This site on cyclic pyranopterin monophosphate synthase poses a mixed chemical problem: a helical face of nonpolar side chains lies beside a short strand and is bordered by lysines. A binder has to displace water from that face while accommodating the polar groups around it.

Target sequence: MELTHFNEEGRARMVEVTEKQETVRTAVAAGEITMRPETLELILDKKVAKGDVLAVAQVAGIMAAKKTGDLIPMCHPLNLTGVDISFTIKVPDTIEAKAKVTCVGKTGVEMEALTAVSVTLLTIYDMVKAVEKGMVIKNIRLLEKTGGKSGDYRREE

Starting minibinder, 69 residues: GKQERIKKIIEILKKALKSNPPFAQTLFDWLKKNGGSMSDDTLKIVLEIIIEDFGLEDNEELQEFKKSI

Co-folded model of the target and the binder:
């Protein structure tokens, strides 16, 4: 049983006082950015003036996963052991980013995965906004989480 | 060529980070996979992000390497 971030006072409440075992924990998140088909072609052909948009977005997202504890007040800093960010091109107008985050620890890494995706997509927007301000970031969601004592999660499509 | 520059960047980063955090290996693996195909402009941006996020602005070797790109 897991308590929330709060202890119950005077009694016995939500999660017993059991030290959680360190396990390999993973989470996968995804999100999308939509744009005009012409804008997508510029990104894929590496014709955006600031360089390789997807490569820069990958490194920004990787570093954001590390910094999640600085951004999300209830998240403690974690020692991540892996962050992998990949893209799927959804022709004619959408880039999907996925982040898989791995840690050995006592807490899950779903917020790190969600943050990595969010910053990846924001970085695409920032680098490309001179071409199209109308891009939409959408559908940021957790796809999968494993390694927690309460069991795994997988989003149904 | 470009592969030798990536090896050198990784060597400099390993010295600068001394604490051997597990996360740094993710970054080194990413650089090995992607760095050889990057333009010089993209590599500069990537290094700027790494330097800022690890707080390495005062590392002389990294700054000299960045200027050499």
């Amino acid at each position: 049983m897991e308590l929330t971030h709060f202890n119950e006072e005077g009694r016995a409440r939500m999660v017993e006082v059991t030290e959680k075992q360190e396990t390999v924990r993973t989470a996968v998140a995804a999100g999308e950015i939509t744009m005009r088909p012409e804008t997508l072609e510029l990104i894929l052909d590496k014709k955006v003036a600031k360089g390789d948009v997807l490569a820069v977005a990958q490194v920004a997202g990787i570093m954001a996963a590390k910094k999640t504890g600085d951004l999300i007040p209830m998240c403690h800093p974690l020692n991540l052991t892996g962050v992998d960010i990949s893209f799927t091109i959804k022709v004619p107008d959408t880039i999907e980013a996925k982040a898989k985050v791995t840690c050995v620890g006592k807490t899950g890494v779903e917020m790190e995965a969600l943050t990595a995706v969010s910053v990846t997509l924001l970085t695409i927007y920032d680098m490309v906004k001179a071409v199209e301000k109308g891009m939409v970031i959408k559908n940021i969601r957790l796809l999968e989480k494993t390694g927690g004592k309460s069991g795994d999660y997988r989003r149904e499509e | 060529g470009k592969q030798e520059r990536i090896k050198k960047i990784i060597e400099i980063l390993k010295k600068a980070l001394k604490s051997n955090p597990p996360f740094a290996q993710t970054l080194f693996d990413w650089l090995k996979k992607n760095g050889g195909s990057m333009s010089d402009d993209t590599l500069k941006i990537v290094l700027e992000i790494i330097i800022e996020d690890f707080g390495l602005e005062d590392n002389e070797e990294l700054q000299e390497f960045k200027k050499s790109i």

All structures and binding effects here are computed, not measured. At the start, binder helix 2 lies across the target's helix and strand, while helix 3 runs from target D52 to K67. Edits always refer to the binder, and each variant is built on the running best, initially the starting design.

Predicted consequence of F23V with D53S: greatly weakened binding. Binder F23 originally nestles among target I62, M63, K66, L80 and V83, while D53 forms a salt bridge with target K67. The variant has no reliable bound model, and losing either the ring or the charge could be responsible.

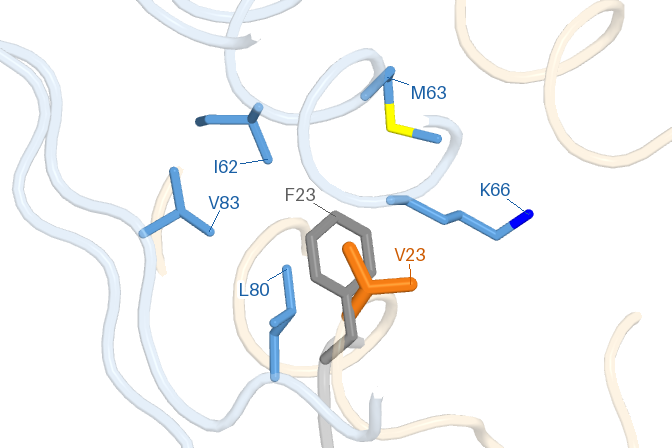
F23V beside target I62, M63, K66, L80 and V83, with the old side chain gray, the new one orange and target residues blue. Here and below, any dashes link polar atoms that lie close in one sampled model; the text follows the consensus of the predictions, so the two can differ.

Let's talk about I45M with D53L. The pair is predicted to hurt binding badly. A flexible methionine replaces the branched side chain on target V56, and leucine cannot pair with target K67. No dependable complex emerges to show which matters more.

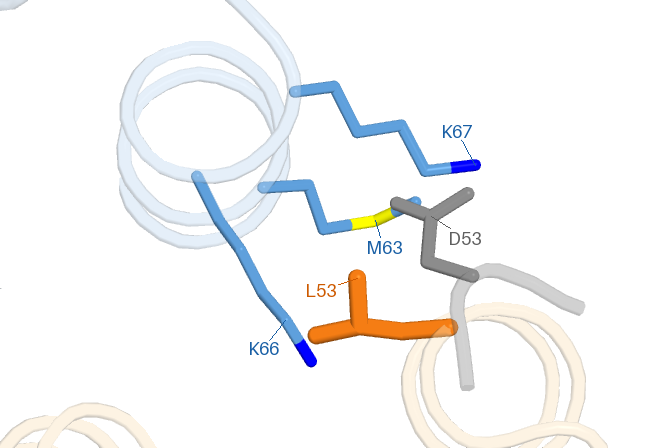
D53L with target M63, K66 and K67.

The T26M and D53E substitutions reduce predicted affinity. Methionine extends threonine's contact with target V83 to L80, T81 and G82, and glutamate keeps the salt bridge. However, binder F23 loses its backbone hydrogen bond to target L80, and binder F54 leaves target M63, which may outweigh the added packing.

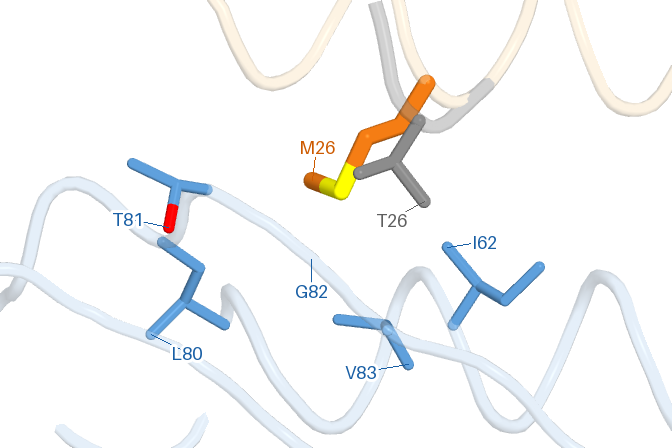
T26M with target I62 and L80 through V83.

Introduced together, L27Y and V46T are a large setback for modelled binding. Tyrosine reaches target I62, where leucine only grazed V59, and threonine touches target V56 as well as V59. Binder F23 loses its contact with target M63 and its backbone hydrogen bond. Burying hydroxyls on this nonpolar face may be costly.

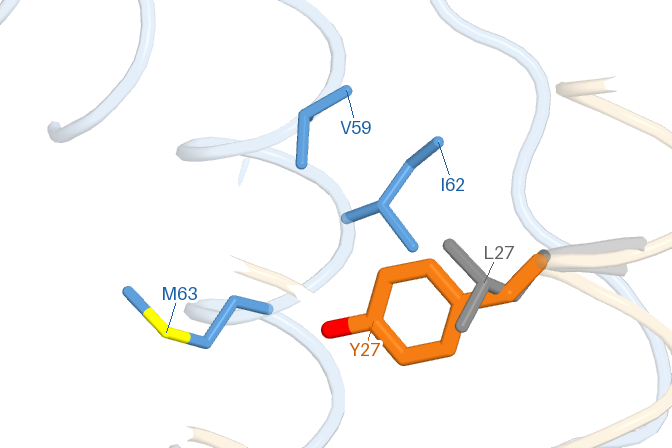
L27Y near target V59, I62 and M63.

Computed consequence of I50E: much weaker binding. The isoleucine only brushes target V59, yet with glutamate the binder cannot be placed reliably. A charge here probably disturbs either the nonpolar interface or the binder's own core.

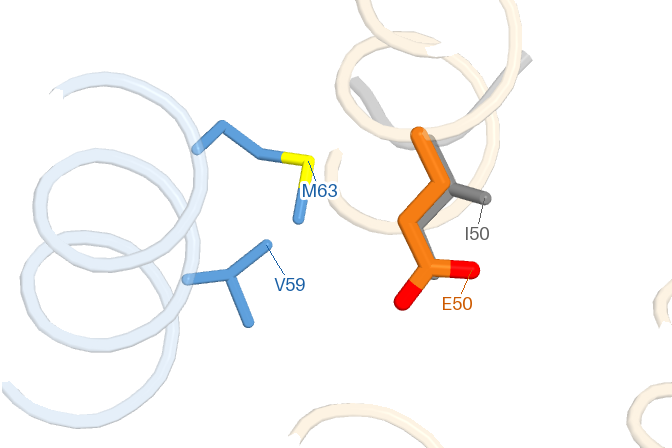
I50E near target V59 and M63.

Consider F23M. It is expected to hurt binding severely. Methionine still touches target K66, L80 and V83, but gives up I62, M63 and the backbone hydrogen bond. The flat phenyl ring apparently bridges helix and strand better than a slender chain does.

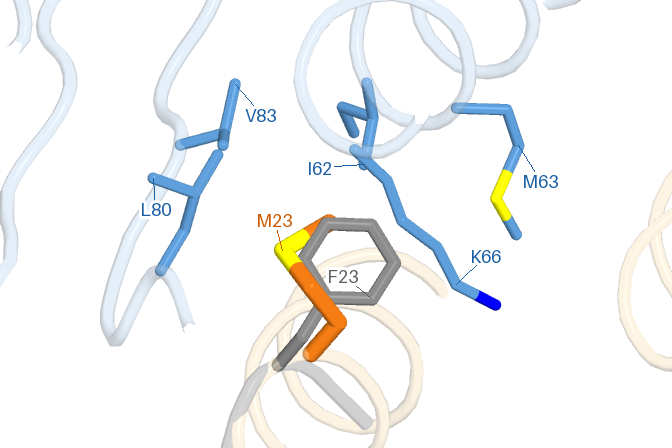
F23M among target I62, M63, K66, L80 and V83.

The F23W substitution sharply reduces predicted affinity. No convincing bound arrangement replaces phenylalanine's contacts. Taken with the methionine result, this suggests that the pocket selects for shape, and that being nonpolar or aromatic is not enough.

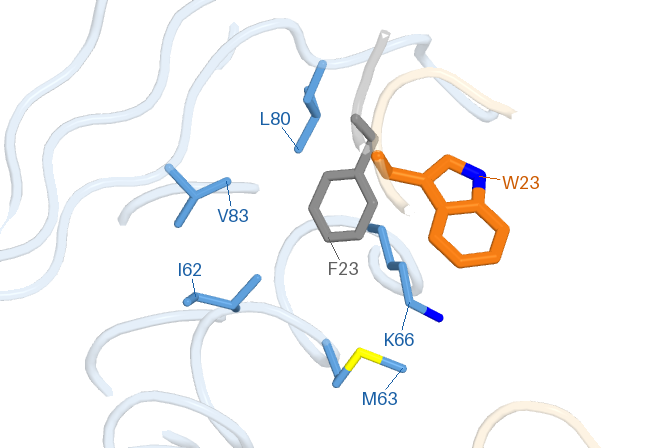
F23W among target I62, M63, K66, L80 and V83.

In this binder, E48K with D53H is a major predicted setback. Position 48 makes no lasting target contact either way. Histidine lies against target M63, K66 and K67 without the salt bridge, and binder W30 loses its hydrogen bond to target Q58. Both edits remove negative charge, plausibly a drawback opposite lysines.

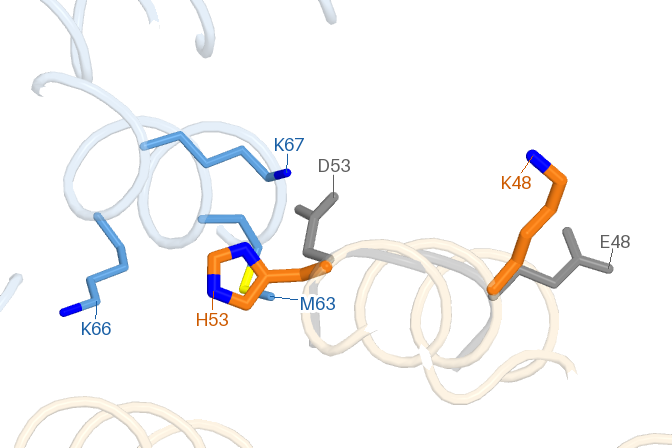
D53H and E48K, shown with target M63, K66 and K67.

Modelled consequence of W30L: greatly weakened binding. Tryptophan covers target A55, Q58, V59 and I62 and hydrogen-bonds to Q58. Leucine offers less surface and no side-chain donor, which may be why this variant yields no trustworthy complex.

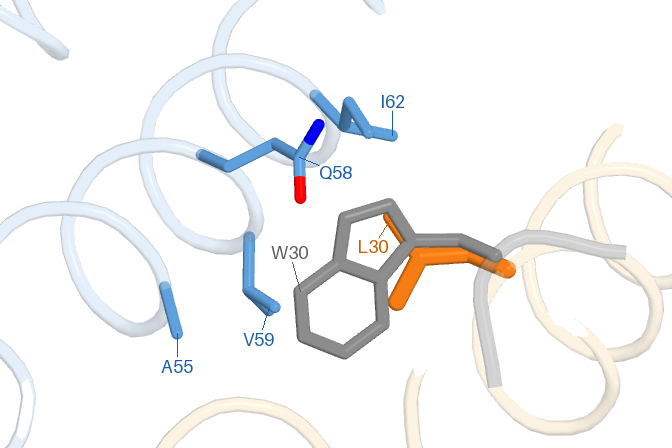
W30L with target A55, Q58, V59 and I62.

Let's talk about N20D with L27I. The pair is predicted to help binding and becomes the running best. Isoleucine settles on target M63, whereas leucine hardly engaged the surface, and binder I45 gains target K50. Position 20 has no steady contact before or after. Improved packing is plausible, but neither edit is tested alone.

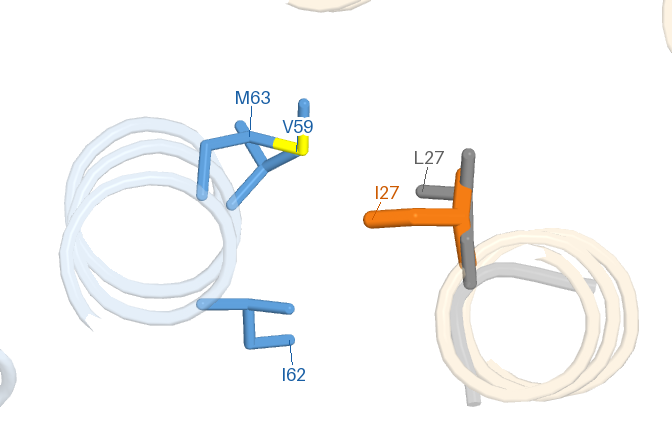
L27I near target V59, I62 and M63.

The W30Y and I45W substitutions reduce computed affinity. Tyrosine stays on target Q58, V59 and I62, but trades packing on A55 and the Q58 hydrogen bond for a bond to the A55 backbone. Binder W45 touches the same target residues as isoleucine, K50 and V56, so its bulk seems to add little.

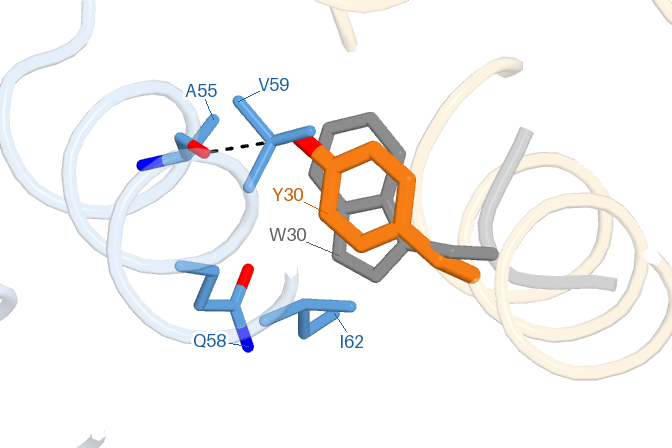
W30Y with target A55, Q58, V59 and I62.

Introduced alone, T26I is an improvement for predicted binding, and it is carried forward. Threonine touched only target V83, while isoleucine covers L80 through V83, and binder I50 now meets target M63. Keeping the branched shape while adding nonpolar surface apparently outweighs losing binder F23's backbone hydrogen bond and P22's packing on target T81.

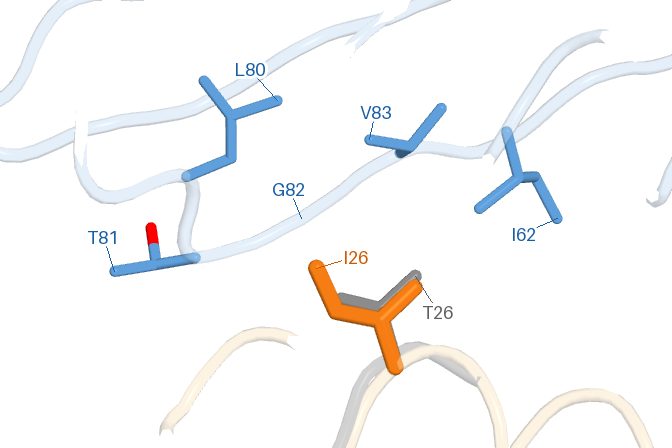
T26I with target I62 and L80 through V83.

Predicted consequence of K2M with L17I: strengthened binding, so both join the running best. Neither position holds a target contact before or after. Elsewhere, binder D20 gains a salt bridge to target K66, and binder I27 loses a contact with target I62. The effect appears indirect, and the contacts do not reveal which edit causes it.

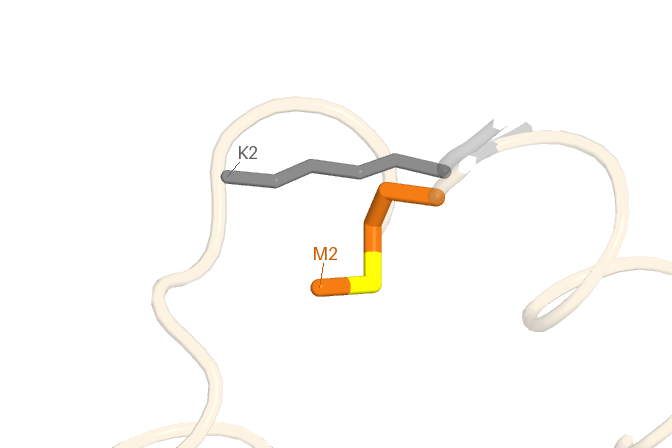
K2M, with no target residue close enough to draw.

Consider I45F with D53T. The pair hurts modelled binding. Phenylalanine keeps isoleucine's partners, target K50 and V56. Threonine touches target M63 and K67 but cannot form aspartate's salt bridge, a likely contributor to the decline.

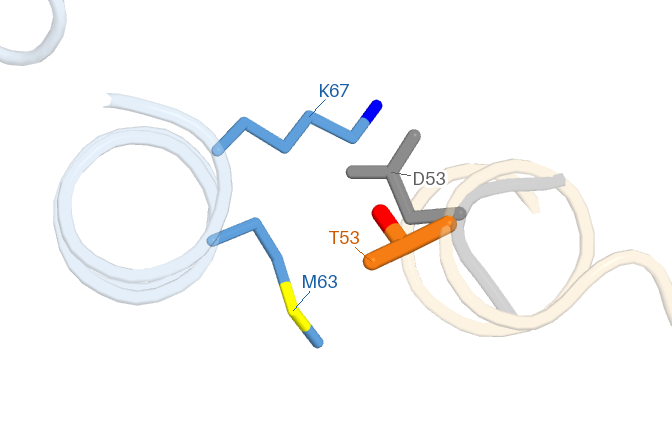
D53T beside target M63 and K67.

The I26H and I27L substitutions lower expected affinity. Histidine hydrogen-bonds to the backbone of target V83 but loses T81, while leucine only skims target V59 and M63. Binder F23 regains its backbone hydrogen bond, but W30 slips off target A55. The polar gains seemingly fail to repay the lost packing.

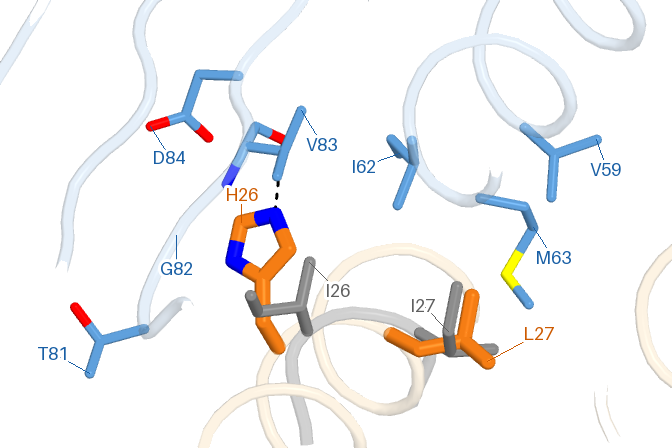
I26H and I27L with target V59, I62, M63 and T81 through D84.

Introduced together, P22K and W30L are a setback for predicted binding. Lysine rests on target T81, which proline only grazed. Leucine keeps target V59 and I62 but loses A55 and Q58, and binder I26 leaves target V83. Binder N34 picks up a hydrogen bond to target Q58, apparently without making up the difference.

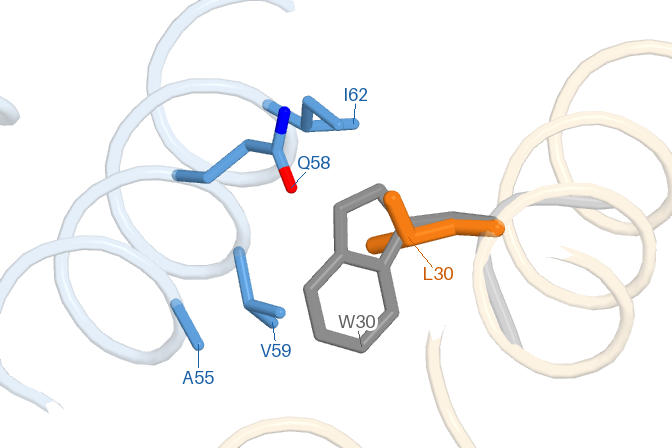
W30L beside target A55, Q58, V59 and I62.

Computed consequence of I26F with I45A: much weaker binding. Phenylalanine gains target L80 at the expense of V83, alanine retains target V56 but not K50, and binder I50 loses target M63. Too much bulk at one position and too little at the other could both contribute.

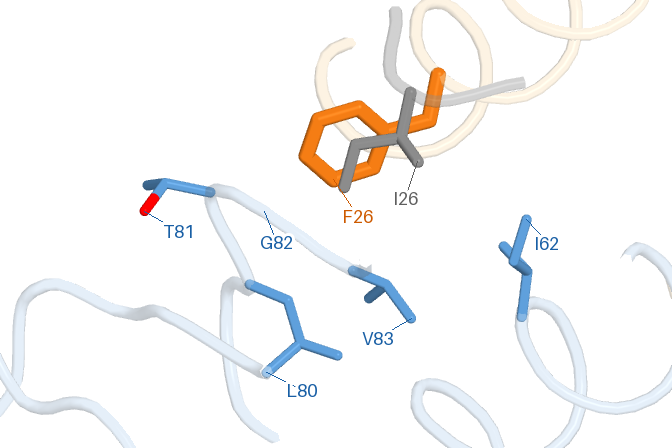
I26F with target I62 and L80 through V83.

Let's talk about T42S with I49T. The pair is predicted to hurt binding. Serine preserves the hydrogen bond to the backbone of target D52, and binder position 49 still touches target V59. The contacts do not explain the drop, though both edits trim nonpolar surface.

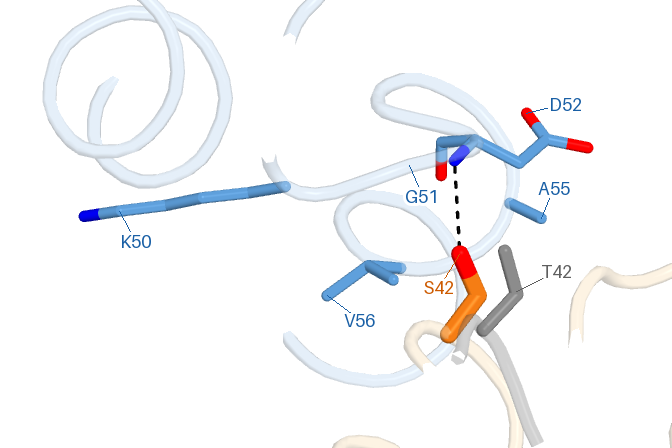
T42S near target K50, G51, D52, A55 and V56.

The best design overall carries K2M, L17I, N20D, T26I and L27I. It is predicted to bind far better than the start, with a confidently modelled interface.

Final sequence: GMQERIKKIIEILKKAIKSDPPFAQIIFDWLKKNGGSMSDDTLKIVLEIIIEDFGLEDNEELQEFKKSI

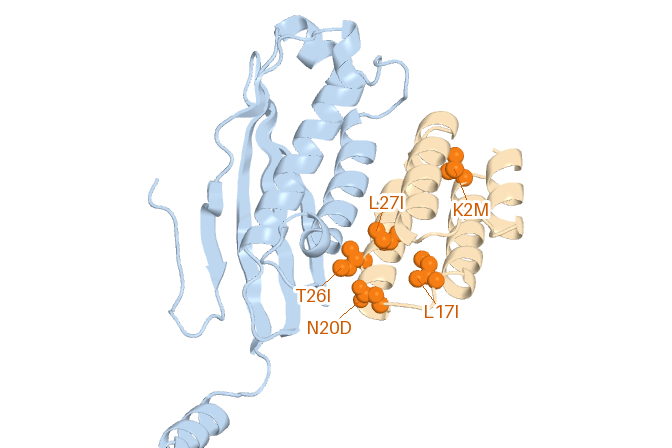
The final complex, with the target pale blue, the binder pale orange and side chains that differ from the start as orange spheres.

For this target, the predictions favor a closely fitted nonpolar core with acidic edges. On binder helix 2, that means phenylalanine at 23 against target I62, M63 and K66, tryptophan at 30 covering the helix and bonding to target Q58, and isoleucine at 26 on the strand. Isoleucine at 27, on target M63, is favored as part of a pair, as are M2 and I17 away from the interface.

On binder helix 3, the favored design keeps nonpolar I45, V46, I49, I50 and F54 along target V56, V59 and M63, with binder T42 bonding to the backbone of target D52. Binder D20 and D53 pair with target K66 and K67, respectively.

The predictions argue most directly against reshaping position 23, shrinking 30 or placing an acid at 50. Replacing binder I45 or D53, or adding hydroxyls at 27, 46 or 49, also fares poorly, although that evidence comes entirely from paired edits.